# Fitting a nanobody to a flavin reductase surface

How can a binder cover greasy side chains while accommodating the acidic groups beside them? That is the problem posed by this site on the FAD-binding FR-type domain of a probable flavin reductase from *Aliivibrio fischeri*, where a helix bearing both valines and carboxylates lies next to largely hydrophobic strands.

The target sequence is: MIVDGRVSKIVLASIKNNIYKVFITVNSPIKFIAGQFVMVTINGKKCPFSIANCPTKNHEIELHIGSSNKDCSLDIIEYFVDALVEEVAIELDAPHGNAWLR

The starting nanobody is: QVQLVESGGGLVQAGGSLRLSCAASRRFFIIVFMAWFRQAPGKEREFVAKIRSYTGRTTYGDSVKGRFTISRDKGKNTVYLQMDSLKPEDTAVYYCAALGVLLTVEELEETYYWGQGTQVTVSS

All structures and binding outcomes here are computed, not measured. Numbering runs sequentially along each chain, without an antibody scheme. Every mutation is in the binder, and each trial is compared with the parent sequence, the best design so far.

## I30→T and L103→E

If you try I30→T with L103→E, what would you anticipate? A predicted decline, so the parent sequence stays.

In the parent, I30 in CDR1 rests against target I77, E78 and V81, while L103 in CDR3 covers target I10, Y20 and I77. The variant cannot be placed reliably. Polar replacements, especially a charged glutamate, probably suit this mostly greasy surface poorly.

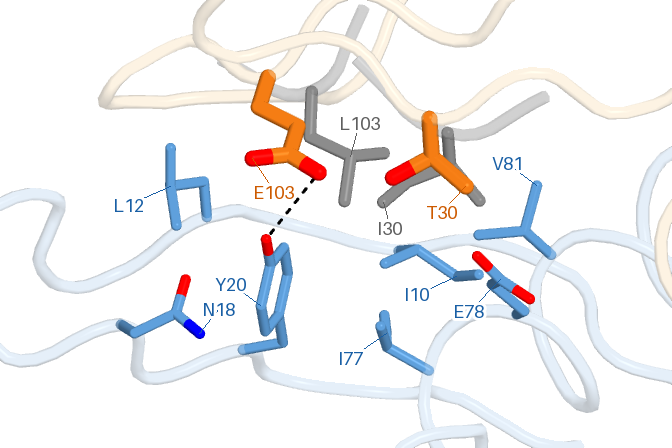
L103→E and I30→T are shown with old side chains in gray, new ones in orange, and target residues including I10, Y20, I77 and V81 in blue. Each close-up shows one of several predicted models, with close polar atoms joined by dashes; a bond that most other predictions lack is treated as absent in the text.

## V32→M and R52→Y

Is binding impaired by V32→M with R52→Y? Yes, the prediction is weaker binding, and neither is kept.

Binder V32 touches target V85, and R52 in CDR2 forms salt bridges with target D82 and E86. Tyrosine cannot supply that charge, and methionine may crowd the helix, but no dependable structure is available to separate these explanations.

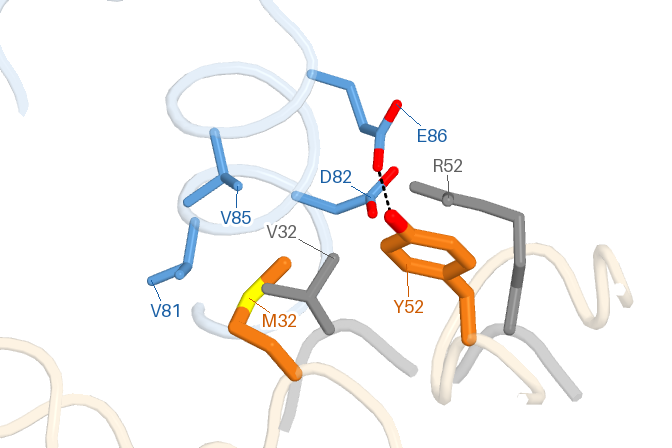
V32→M and R52→Y appear with target V81, D82, V85 and E86.

## Y54→R, V105→L and E110→Q

What verdict would you give Y54→R, V105→L and E110→Q? Neutral; predicted binding is flat, and the parent stays.

In CDR2, Y54 lies against target I42, N43, E78, Y79 and D82. Arginine gives up I42 and N43 but reaches D75 and pairs with D82. In CDR3, L105 adds target I15 to its L12 contact, while Q110 loosens its contact with target V85. Gains and losses may cancel.

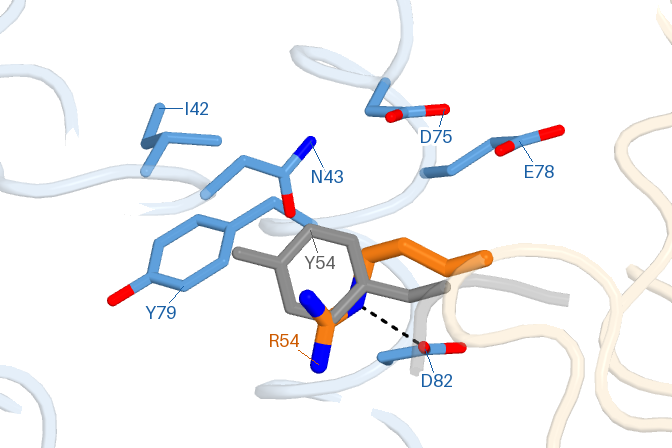
Y54→R appears with target N43, D75, E78, Y79 and D82.

## Y54→K and T104→S

Is a variant with Y54→K and T104→S expected to keep, gain or lose binding? It is likely to lose binding, and is dropped.

In the parent, Y54 hydrogen-bonds to the backbone of target N43, and T104 bonds backbone to backbone with target L12. Serine could in principle keep the latter bond. With the variant's placement uncertain, the contacts leave the decline unexplained.

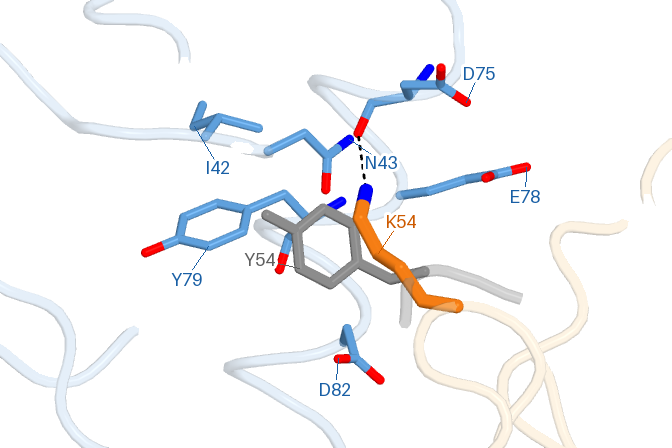
Y54→K appears with target N43, E78, Y79 and D82.

## Y54→V

What would you anticipate from Y54→V alone? Essentially no change in predicted binding, so the parent stands.

Valine loses the tyrosine's contacts with target I42 and N43 but still meets E78, Y79 and D82. The aromatic ring and its hydroxyl therefore seem dispensable.

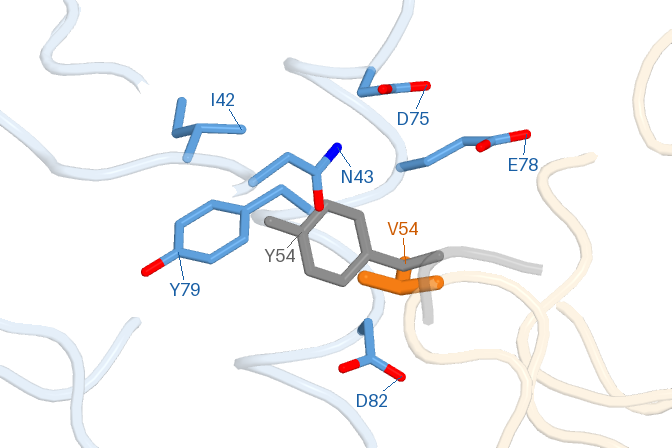
Y54→V appears with target I42, N43, E78, Y79 and D82.

## E107→G

Does E107→G impair binding? Not at all; predicted binding is enhanced, and this becomes the parent sequence.

E107 in CDR3 has no lasting target contact, and glycine only grazes target I10 and V11. Elsewhere, binder K50 gains a salt bridge to target E86 and binder L103 reaches target V81, while Y54 loses its packing against target I42 and N43 and its bond to the N43 backbone. Glycine's flexibility may let the interface settle differently.

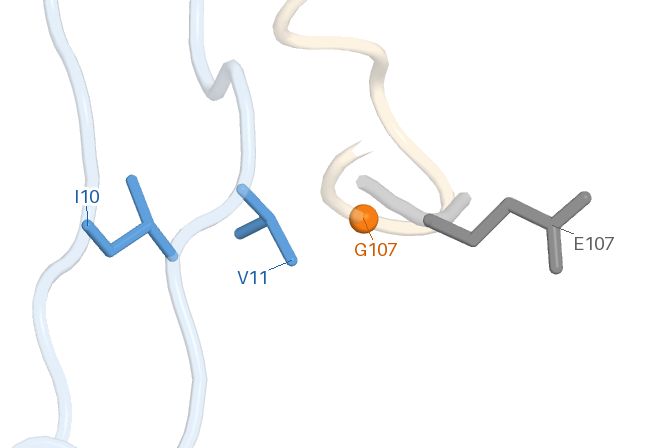
E107→G appears with target I10 and V11.

## I30→S, K50→G and Y54→H

How would you judge I30→S, K50→G and Y54→H together? Very unfavourable; computed binding falls sharply, and none is kept.

In this parent, I30 touches target V81, K50 pairs with target E86, and Y54 lies on the helix while hydrogen-bonding to target N43. No trustworthy structure emerges for the variant. Removing both a hydrophobic contact and a salt bridge is a plausible cause.

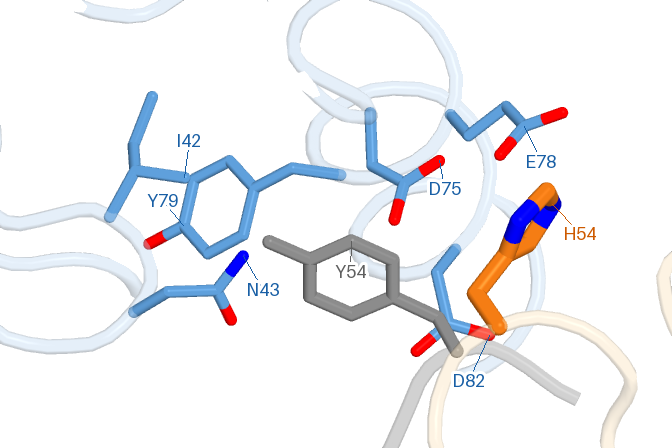
Y54→H appears with target N43, E78, Y79 and D82.

## F33→L and L103→N

Should we expect F33→L with L103→N to keep, gain or lose binding? A large loss is predicted, so the parent stays.

Binder F33 only brushes target E86, whereas L103 nestles among target I10, Y20, I77 and V81. The variant's position is unresolved, but a polar amide in that hydrophobic patch is the likelier culprit.

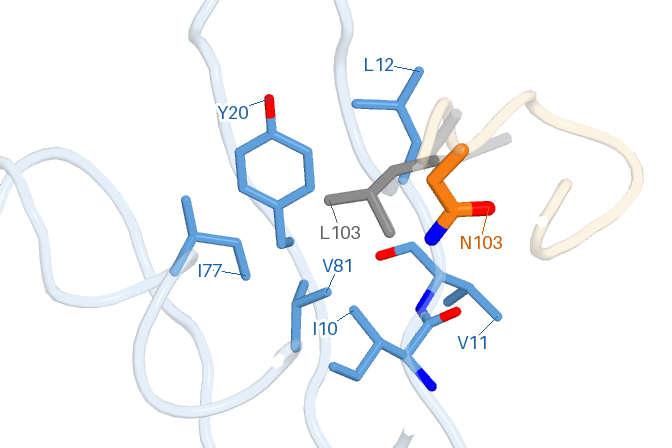
L103→N, laid onto the earlier design's pose, appears with target I10, Y20, I77 and V81.

## R52→N and G107→L

If you try R52→N with G107→L, what follows for binding? A steep predicted decline, and both are discarded.

Binder R52 pairs with target D82 and leans on E86, while G107 skims target I10 and V11. Asparagine lacks the charge, and leucine may undo the freedom glycine allows. Without a reliable model of the complex, both remain inferences.

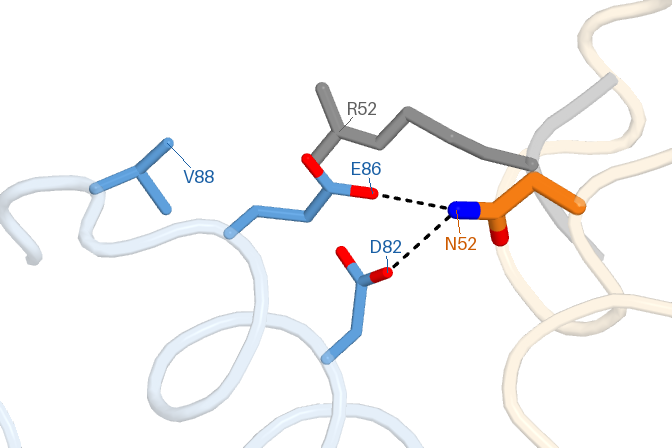
R52→N appears with target D82, E86 and V88.

## V32→I and Y54→F

Is binding impaired by V32→I with Y54→F? Yes, it is predicted to weaken, so the parent remains.

Binder I32 adds target V81 and E86 to its V85 contact. F54 loses the hydrogen bond to target N43 but spreads over I42, N43 and D75 as well as E78, Y79 and D82. The contacts do not clearly explain the decline, and touching more residues need not mean a better fit.

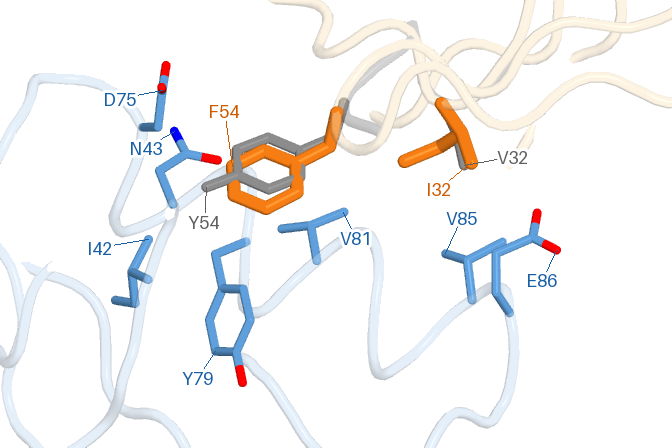
Y54→F and V32→I appear with target N43, Y79, V81, V85 and E86.

## V105→T

What is your verdict on V105→T? Neutral; modelled binding is level, and the mutation is not adopted.

Valine rests on target L12, whereas threonine makes only glancing contact with V11 and L12. Close hydrophobic packing at this position appears to contribute little.

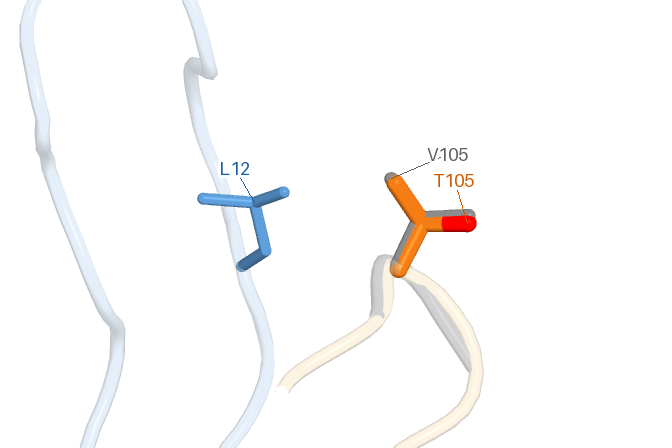
V105→T appears with target L12.

## F29→E, Y54→V and V105→E

Would F29→E, Y54→V and V105→E together keep, gain or lose binding? A gain is predicted, and all three enter the parent sequence.

Binder position 29 has no steady target contact before or after. V54 keeps target E78, Y79 and D82 without the N43 hydrogen bond, and E105 only grazes target V11 and L12, where valine rests on L12. These contacts do not explain the gain, and no single mutation can be credited.

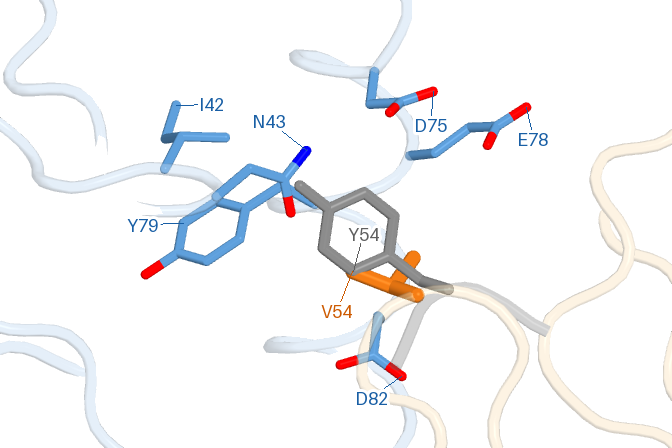
Y54→V appears with target N43, E78, Y79 and D82.

## K50→A

What outcome would you anticipate for K50→A? A large decline in predicted binding, so lysine stays.

Alanine removes this CDR2 residue's salt bridge with target E86 and makes no lasting contact of its own. Binder R52 picks up a bridge to E86, apparently without making up the loss. As a lone mutation, this is direct evidence that K50 matters in the model.

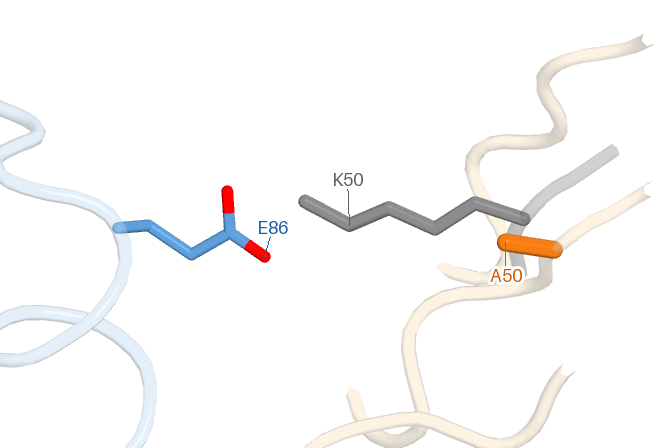
K50→A appears with target E86.

## R52→S and E105→V

Do R52→S and E105→V impair binding? Yes, computed binding weakens, and neither is retained.

Serine scarcely reaches target D82, giving up arginine's salt bridge there and its contact with E86. Binder V105 regains its seat on target L12. The lost charge pair is a plausible cause, though the two effects are not separated.

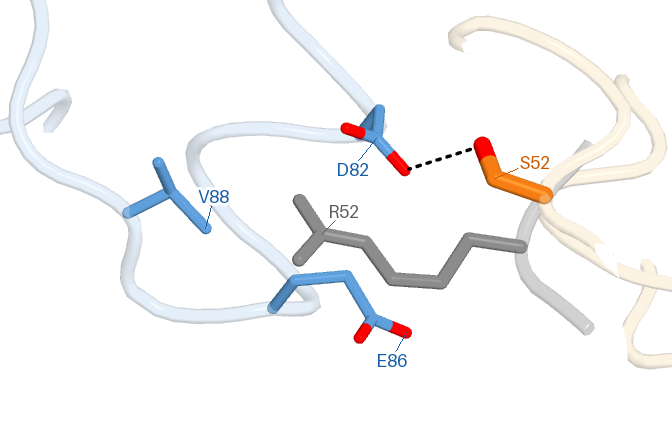
R52→S appears with target D82, E86 and V88.

## L103→I and E110→R

What verdict would you give L103→I with E110→R? Strongly favourable; predicted binding rises greatly, and both join the parent sequence.

Isoleucine keeps leucine's contacts with target I10, Y20, I77 and V81 and adds V11 and L12. Binder R110 only brushes target L84 and V85, much as glutamate brushes V85. Isoleucine's branching may fit better between strand and helix, although the charge reversal could also help near an acidic surface.

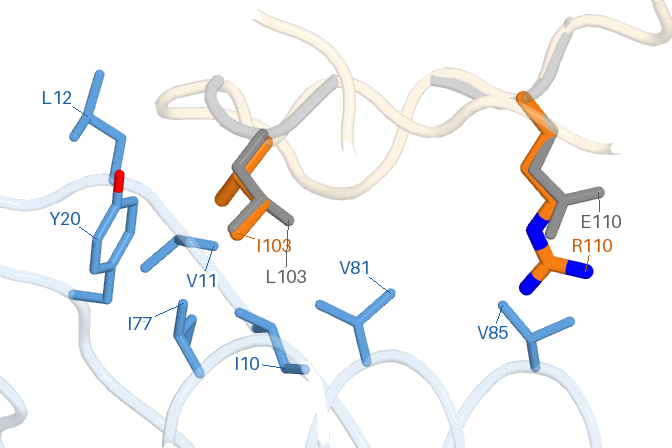
L103→I and E110→R appear with target I10, V11, L12, Y20, I77, V81 and V85.

## I30→E and R52→N

Is the variant with I30→E and R52→N expected to keep, gain or lose binding? It is likely to lose a great deal, and is set aside.

Binder I30 now rests on target E78, so glutamate brings like charges together. N52 offers target D82 a hydrogen bond in place of a salt bridge. Both changes probably worsen the electrostatic match to the helix.

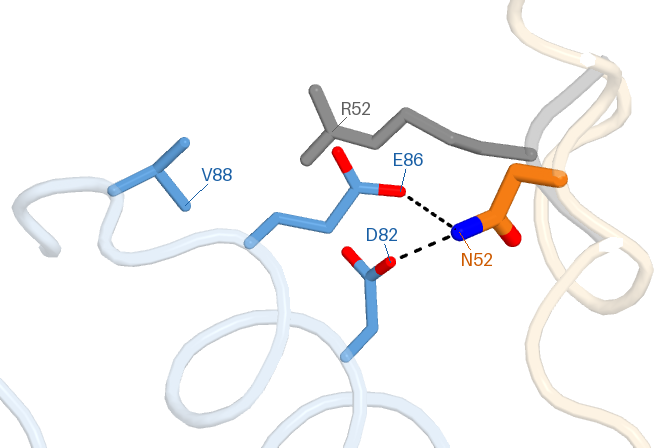
R52→N appears with target D82, E86 and V88.

## L108→V

If you try L108→V, what would you expect? Essentially no change in predicted binding, so leucine remains.

L108 in CDR3 touches target I10 and L84, and the shorter valine keeps only L84. Binder L99 and R110 meanwhile settle against target V85, which may compensate.

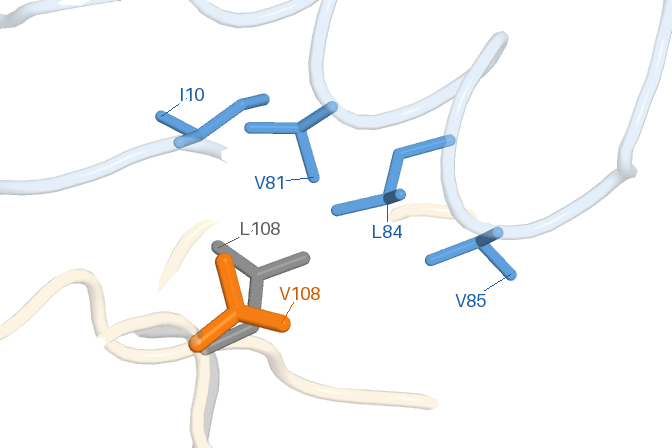
L108→V appears with target I10, V81, L84 and V85.

## The design with F29→E, Y54→V, L103→I, V105→E, E107→G and E110→R

The best design overall carries these six mutations. Its interface is modelled with confidence, and it is predicted to bind far better than the starting nanobody.

Its sequence is: QVQLVESGGGLVQAGGSLRLSCAASRRFEIIVFMAWFRQAPGKEREFVAKIRSVTGRTTYGDSVKGRFTISRDKGKNTVYLQMDSLKPEDTAVYYCAALGVLITEEGLERTYYWGQGTQVTVSS

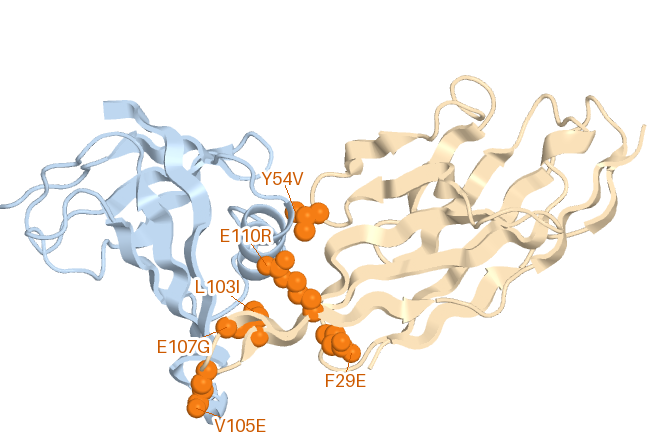
The whole complex shows the target in pale blue and the binder in pale orange, with side chains that differ from the start as orange spheres.

What does this target want from a binder? The predictions favor positive charge facing the acidic helix, with binder K50 paired to target E86 and R52 to target D82. In the best design, binder R26 also pairs with target E78. They also favor a branched hydrophobic residue at binder position 103, among target I10, V11, L12, Y20, I77 and V81, with isoleucine faring best when introduced alongside R110. Next to it, binder T104 bonds to the backbone of target L12, and glycine is favored at 107.

Binder positions 54, 105 and 108 are more forgiving: valine suffices at 54 and 108, and 105 accepts polar side chains. The predictions argue against removing the charge at 50. Less directly, since these changes come with other mutations, they also disfavor neutral residues at 52, polar or acidic ones at 30 and 103, and larger ones at 32.